# Designing a nanobody against a BsuPI domain protein

The target is an intracellular proteinase inhibitor BsuPI domain-containing protein from Halobacteriales.

Target sequence: MVLVGSLDVAVSGDEVEFTFEVRNDGDDPVEVTFPNACTVDVAVFEDDAEVWRWSEGRMFAQMIQQETFNLGDGMTETRVWESAPAGDYEAVATLEARGQDLEAGATFSV

Starting nanobody, numbered sequentially along the chain: QVQLQESGGGLVQPGGSLRLSCAASGTPFSSGRVGWYRQAPGKERELVASIASNGYANYAESVEGRFTISRDNVKNTLYLQMNSLKPEDTAMYYCRDRRRNSWGQGTQVTVSS

All structures and binding effects here are computed estimates that only experiments could confirm.

## Design 1: G32V+R98Y

How does G32V+R98Y change predicted affinity for the target?

Prediction: It probably lowers it sharply.

In the parent, here the starting nanobody, CDR1 residue G32 grazes target F45, while CDR3 residue R98 forms salt bridges with target D101 and E103. Tyrosine lacks the charge for those bridges, and valine may crowd a spot suited to glycine. The variant has no reliable binding pose, so both explanations are inferences.

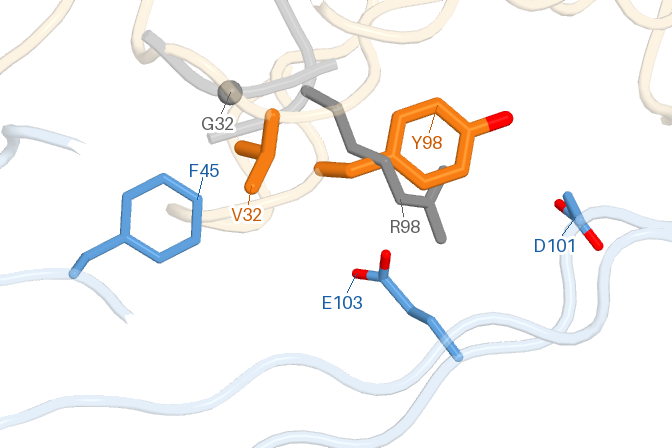
G32V+R98Y near target F45, D101 and E103, with old side chains gray, new ones orange and target residues blue. Here and below, any dashes link polar atoms that lie close in one sampled model; the text follows the consensus of the predictions, so the two can differ.

## Design 2: R33G+R99E

Would R33G+R99E be expected to bind less well than the parent?

Prediction: Yes, far less well.

Binder R33 in CDR1 pairs with target E96, though it lies near the like-charged target R53. Binder R99 in CDR3 rests against target F45, hydrogen-bonds to the D47 backbone and forms salt bridges with D48 and E90. No dependable pose emerges. Glycine forfeits a charge pair, and glutamate probably repels the acids that arginine attracts.

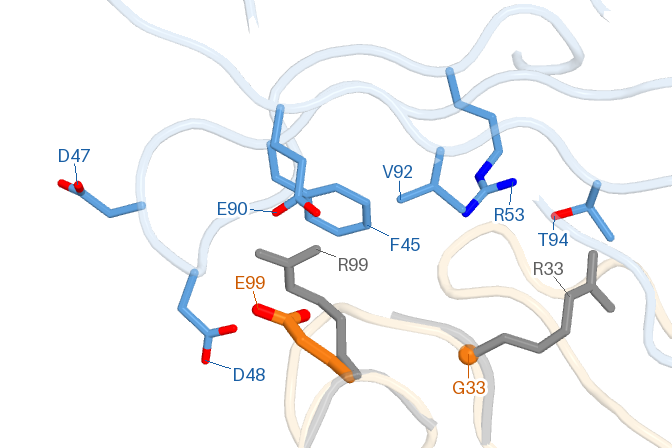
R33G+R99E overlaid on the parent's pose, near target F45, D48, R53 and E90.

## Design 3: A52D+G55P

I need predicted binding at least as good as the parent's. Does A52D+G55P clear that bar?

Prediction: Yes, and by a wide margin.

In CDR2, A52 only brushes target R53, whereas D52 forms a salt bridge with it, despite lying near the acidic target E96. Binder G55 has no lasting contact, and P55 just grazes target S55. Binder S53 gains a hydrogen bond to target R53, and binder N54 switches its hydrogen bond from target S55 to D41. Charge pairing and a stiffer loop may both help. This design becomes the parent.

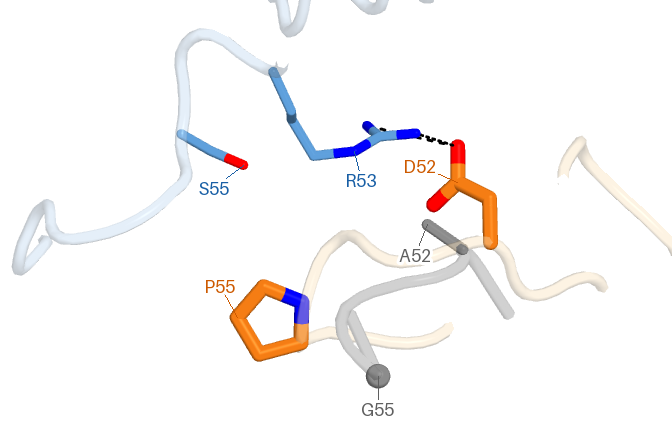
A52D+G55P beside target R53 and S55.

## Design 4: N58S+R96Y

How does N58S+R96Y affect predicted affinity?

Prediction: It probably weakens it greatly.

Binder N58 in CDR2 hydrogen-bonds to the target backbone at A97 and G99, and binder R96 in CDR3 pairs with target D101. The variant cannot be placed with confidence. Serine may be too short to reach that backbone, and tyrosine cannot replace the positive charge.

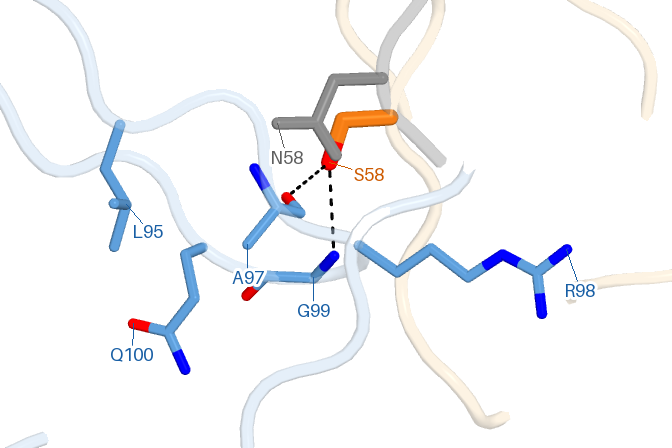
N58S beside the target segment that includes A97, R98 and G99.

## Design 5: S53H+R99L

Would S53H+R99L bind less well than the parent in the model?

Prediction: Yes, much less well.

The small CDR2 residue S53 hydrogen-bonds to target E50 and R53, and histidine may not fit between them. Leucine at binder position 99 could in principle lie against target F45, but it offers nothing to the acidic D48 and E90. No convincing pose is available to test either idea.

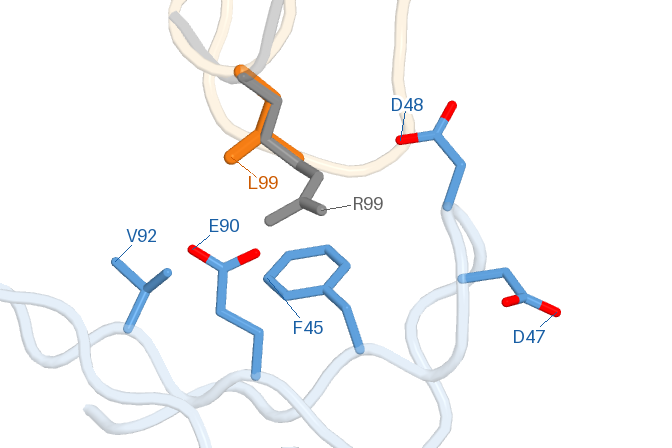
R99L overlaid on the parent's pose, near target F45, D47, D48 and E90.

## Design 6: R98Y+R99V

Does R98Y+R99V at least match the parent's predicted binding?

Prediction: No, it falls far short.

The nanobody settles into a different pose. Binder Y98 lies against target D101 without arginine's salt bridges to D101 and E103. Binder V99 touches target V92, A104 and G105 in place of F45, D47, D48 and E90. The new packing appears to be a poor exchange for the charge pairs.

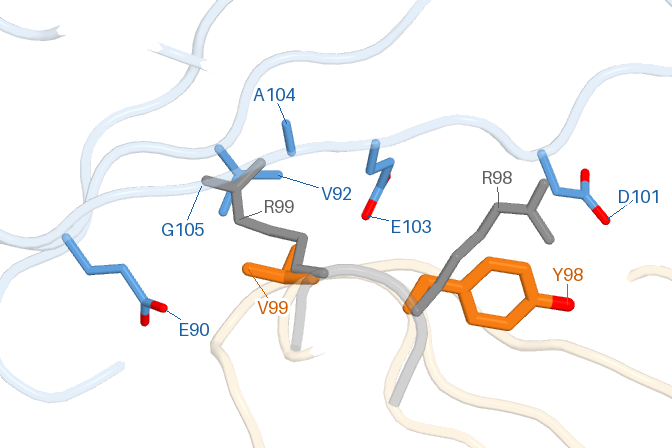
R98Y+R99V with the parent overlaid on the variant's pose, near target V92, D101, E103, A104 and G105.

## Design 7: D52E+N54L

How does D52E+N54L change predicted affinity?

Prediction: It probably reduces it steeply.

In the parent's CDR2, D52 pairs with target R53 and N54 hydrogen-bonds to target D41. Glutamate keeps the charge but adds length, which may spoil the geometry, while leucine's side chain cannot hydrogen-bond. The variant's pose is uncertain, and either substitution could be responsible.

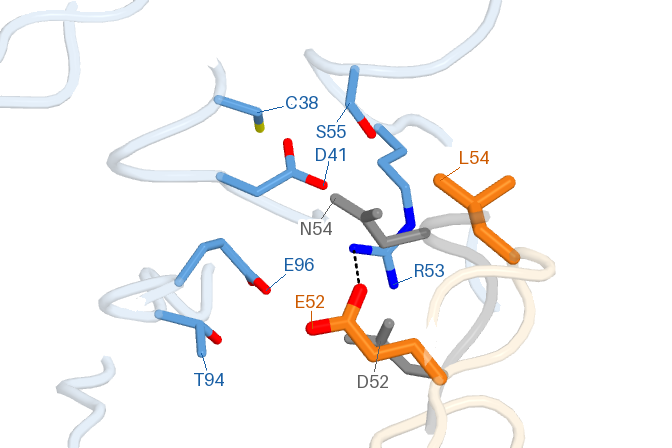
D52E+N54L near target D41, R53 and E96.

## Design 8: R98N+R99L

Would R98N+R99L be expected to bind more weakly than the parent?

Prediction: Yes, far more weakly.

Together these two CDR3 arginines engage target D48, E90, D101 and E103. Asparagine is polar but short and neutral, and leucine is nonpolar. No trustworthy pose is found, consistent with this acidic surface favoring long, positive side chains.

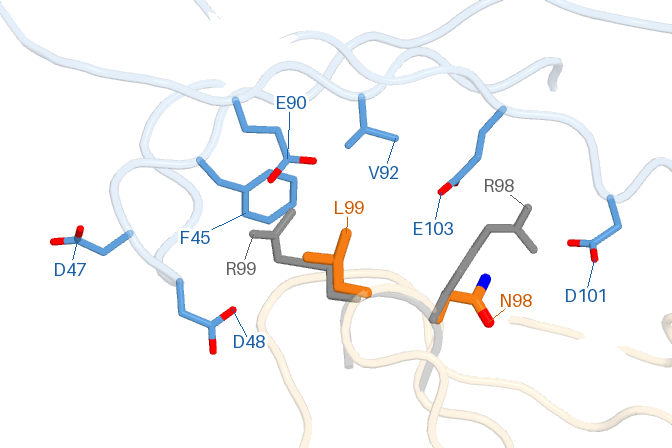
R98N+R99L overlaid on the parent's pose, near target D48, E90, D101 and E103.

## Design 9: S31P+V34L

I want to keep at least the parent's predicted affinity. Does S31P+V34L manage that?

Prediction: Yes, and it surpasses it.

In CDR1, S31 hydrogen-bonds to the target backbone at D48 and E50. Proline gives up those bonds and nestles against target F45, D48 and A49. Neither valine nor leucine at binder position 34 makes steady target contact, so any effect there is presumably indirect. Binder R33 also gains packing with target T94, and binder S53 with target R53. A snugger fit may explain the gain. This design becomes the parent, retaining A52D+G55P.

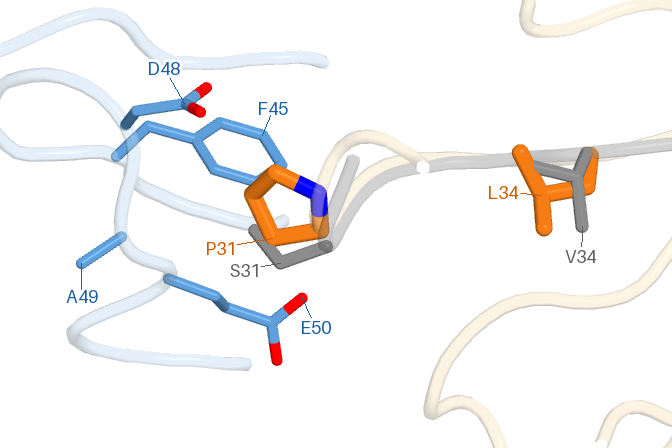
S31P+V34L with target F45, D48, A49 and E50.

## Design 10: D52G+N54D

What does D52G+N54D do to predicted affinity?

Prediction: It probably lowers it greatly.

Glycine removes the binder carboxylate that pairs with target R53. Aspartate at binder position 54 replaces a hydrogen-bond donor to target D41 with a charge likely to repel it. The model finds no secure pose, so shifting the acid two places along CDR2 does not appear to preserve its role.

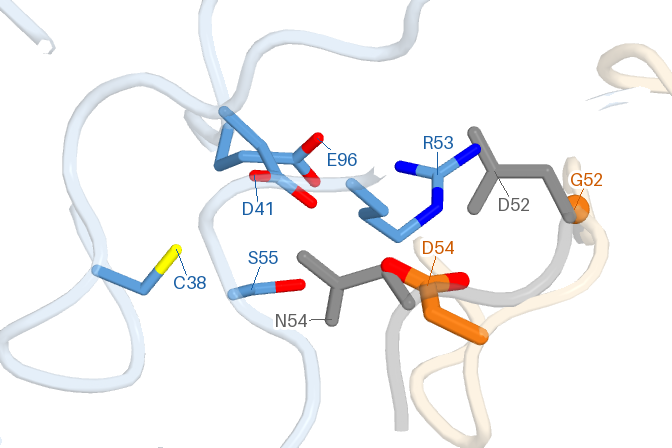
D52G+N54D near target D41, R53 and E96.

## Design 11: N54H+Y59D

Would N54H+Y59D be expected to bind less well than the parent?

Prediction: No, about as well.

Binder H54 keeps the hydrogen bond to target D41 and adds packing with C38, D41 and E96. Binder D59, also in CDR2, preserves the backbone-to-backbone hydrogen bond with target G99 and forms a salt bridge with target R98. However, binder framework residue E61 loses its own bridge to that arginine, and binder S53 stops packing against target R53. Gains and losses seem to cancel, and the parent stays.

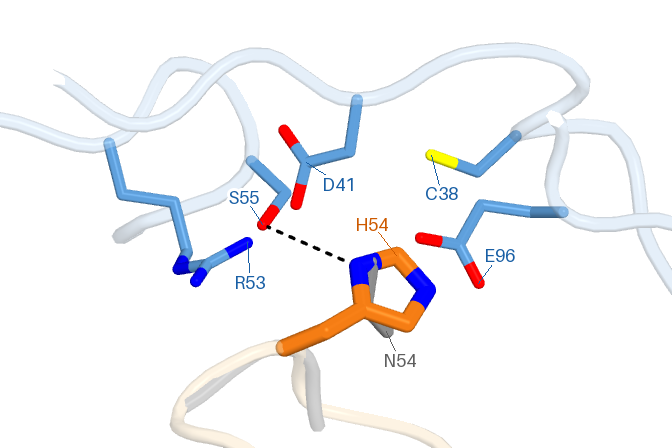
N54H among target C38, D41, R53 and E96.

## Design 12: R98H+R99V

Does R98H+R99V meet the bar set by the parent's predicted binding?

Prediction: No, it misses by a long way.

Histidine is shorter than arginine and mostly neutral, so it is probably a poor partner for target D101 and E103. Valine cannot reproduce binder R99's salt bridge with target E90 or its side-chain reach toward the D47 backbone. The variant has no well-defined pose.

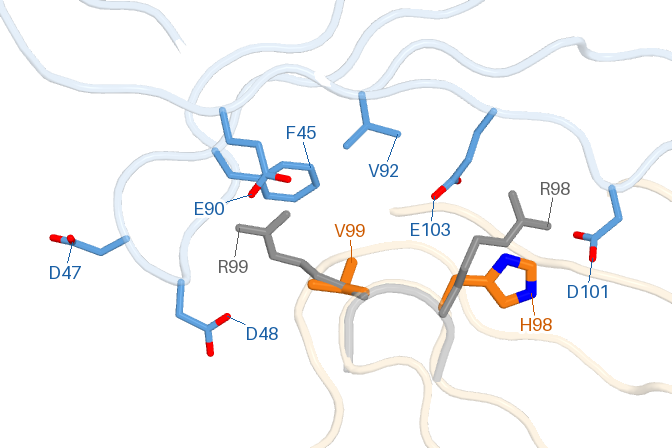
R98H+R99V overlaid on the parent's pose, near target D47, E90, D101 and E103.

## Design 13: P31M+Y59R

How does P31M+Y59R alter predicted affinity?

Prediction: It probably cuts it sharply.

Flexible methionine may lose the compact fit of binder P31 against target F45, D48 and A49. Binder Y59 bonds to target G99 through its backbone, which arginine could also do, but the added positive charge may repel nearby target R98. Without a reliable pose, both reasons remain tentative.

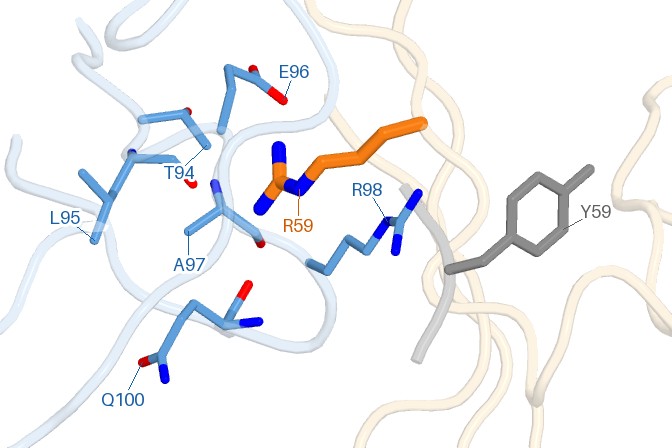
Y59R overlaid on the parent's pose, near target E96, A97, R98 and Q100.

## Design 14: N54H+Y56F

Would N54H+Y56F have weaker predicted binding than the parent?

Prediction: Yes, weaker.

In this parent, CDR2 residue Y56 packs against and hydrogen-bonds to target Q62. Phenylalanine lacks the hydroxyl and only skims target N36 and F60. Binder H54 now leans on target R53 without the D41 hydrogen bond it keeps in design 11, so histidine's fit seems to depend on its neighbors. Both lost hydrogen bonds may contribute, as may the lost salt bridge between binder E61 and target R98.

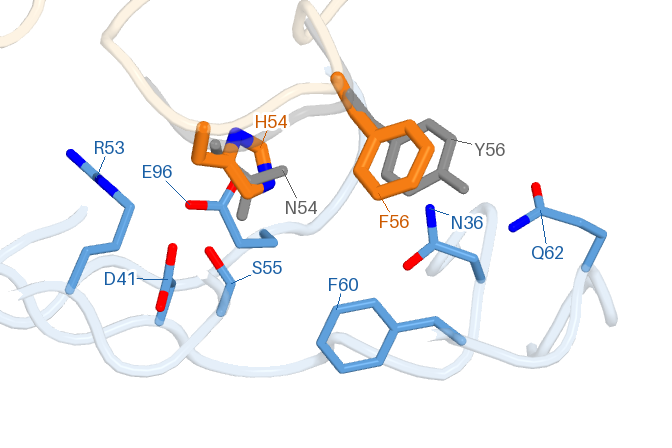
N54H+Y56F near target N36, D41, R53, F60 and Q62.

## Design 15: G32M+R98T

I need a design predicted to equal or beat the parent. Does G32M+R98T qualify?

Prediction: No, it falls well below.

Methionine adds bulk where binder G32 lightly touches target F45, and threonine removes the charge that pairs with target D101 and E103. No credible pose results. As in design 1, positions 32 and 98 change together, so glycine's own importance remains unknown.

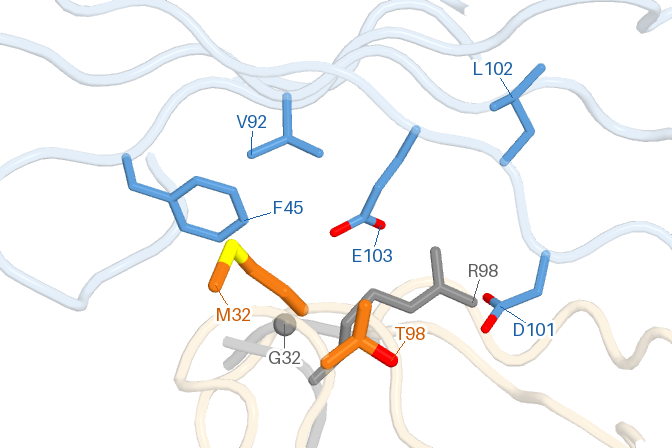
G32M+R98T near target F45, D101 and E103.

## Design 16: D52H+P55G

How does D52H+P55G change predicted affinity?

Prediction: It probably lowers it substantially.

Binder H52 packs against and hydrogen-bonds to target R53 and E96, but the salt bridge is gone. Binder G55 loses proline's faint contact with target S55. Binder S53 also lets go of target R53, and binder N54 loses its hydrogen bond to target D41. The acid, the rigid proline or both may hold this CDR2 network in place.

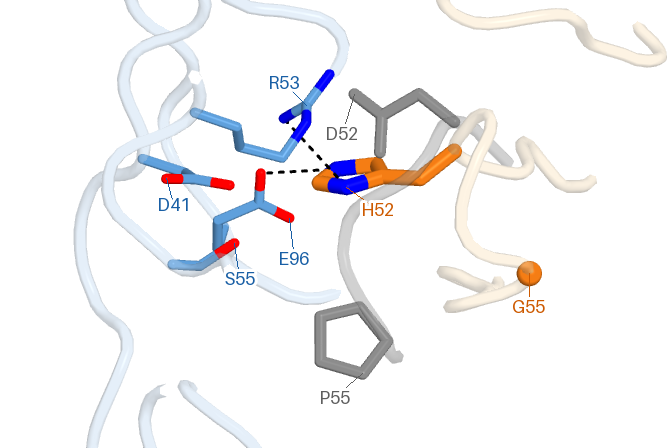
D52H+P55G near target D41, R53, S55 and E96.

## Design 17: S53F+Y56F

Would S53F+Y56F be expected to bind less tightly than the parent?

Prediction: Yes, much less tightly.

Binder F53 loses serine's hydrogen bonds to target E50 and R53 and only grazes E50. Binder F56 gives up target Q62 for a glancing contact with F60. Binder N58 gains contacts with target R98 and Q100, but CDR1 loses packing with target A49 and T94. Nonpolar rings seem ill suited to replace these two hydroxyl-bearing residues.

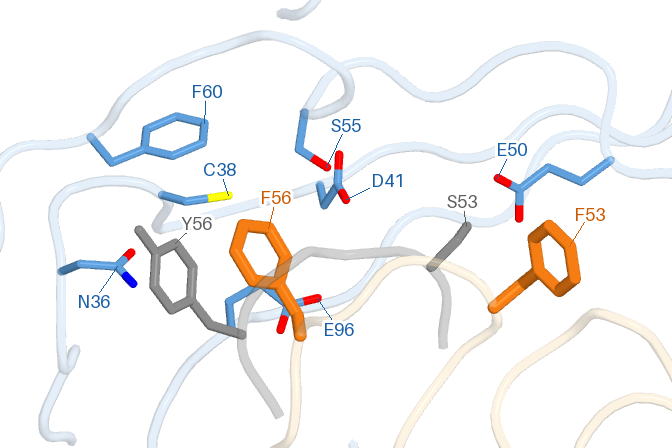
S53F+Y56F near target N36, E50 and F60.

## Design 18: P55R+R99I

Is P55R+R99I predicted to bind at least as well as the parent?

Prediction: No, it falls far short.

Arginine at binder position 55 removes proline's constraint and brings positive charge to a loop facing target R53. Isoleucine at binder position 99 cannot form a salt bridge with target E90 or donate a side-chain hydrogen bond to the D47 backbone. The pose is unresolved, and either change could account for the loss.

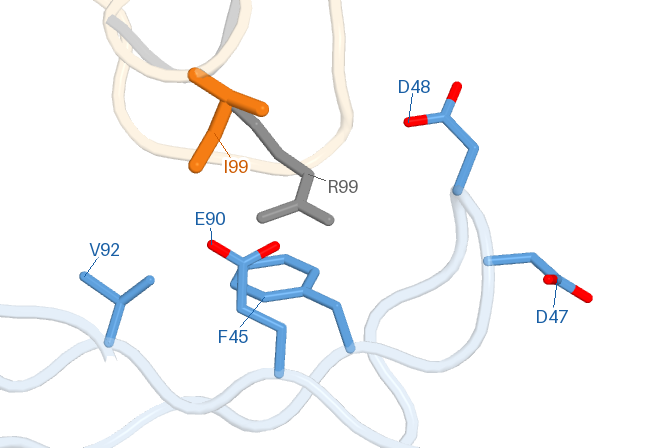
R99I overlaid on the parent's pose, near target F45, D47 and E90.

## What this target wants from a binder

The best design overall is design 9, carrying S31P+V34L+A52D+G55P. It has a confidently modelled interface and is predicted to bind far better than the starting nanobody.

Final sequence: QVQLQESGGGLVQPGGSLRLSCAASGTPFSPGRLGWYRQAPGKERELVASIDSNPYANYAESVEGRFTISRDNVKNTLYLQMNSLKPEDTAMYYCRDRRRNSWGQGTQVTVSS

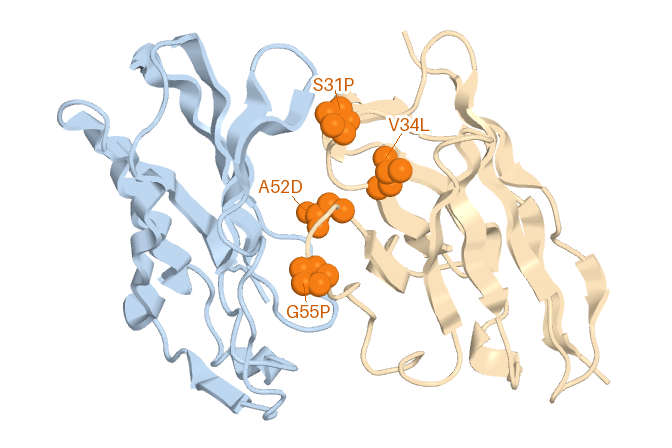
The final complex, with the target pale blue, the binder pale orange and side chains that differ from the start as orange spheres.

Substitutions come in pairs throughout, so single-position preferences are inferences. The predictions favor long, positive side chains in CDR3: binder R96 and R98 for target D101 and E103, and binder R99 for the site formed by target F45, D47 and E90. Every design replacing one of these arginines fares far worse. Binder R100 with target D48, and framework Y37 with target D101, also contribute contacts but are never varied.

In CDR2, the predictions favor a short acid at 52 facing target R53, a small hydroxyl at 53 for target E50 and R53, and proline at 55. Position 54 suits a donor to target D41, with histidine tolerated alongside Y59D. Binder Y56 supplies a hydrogen bond to target Q62, while binder N58 and the backbone of position 59 grip the target backbone at A97 and G99. In CDR1, the favored combination has a compact P31 against target F45, D48 and A49, L34 alongside it, and R33 paired with target E96.

The predictions argue against neutralizing or reversing the CDR3 charges, placing an acid opposite target D41, and trading CDR2 hydrogen bonds for nonpolar bulk.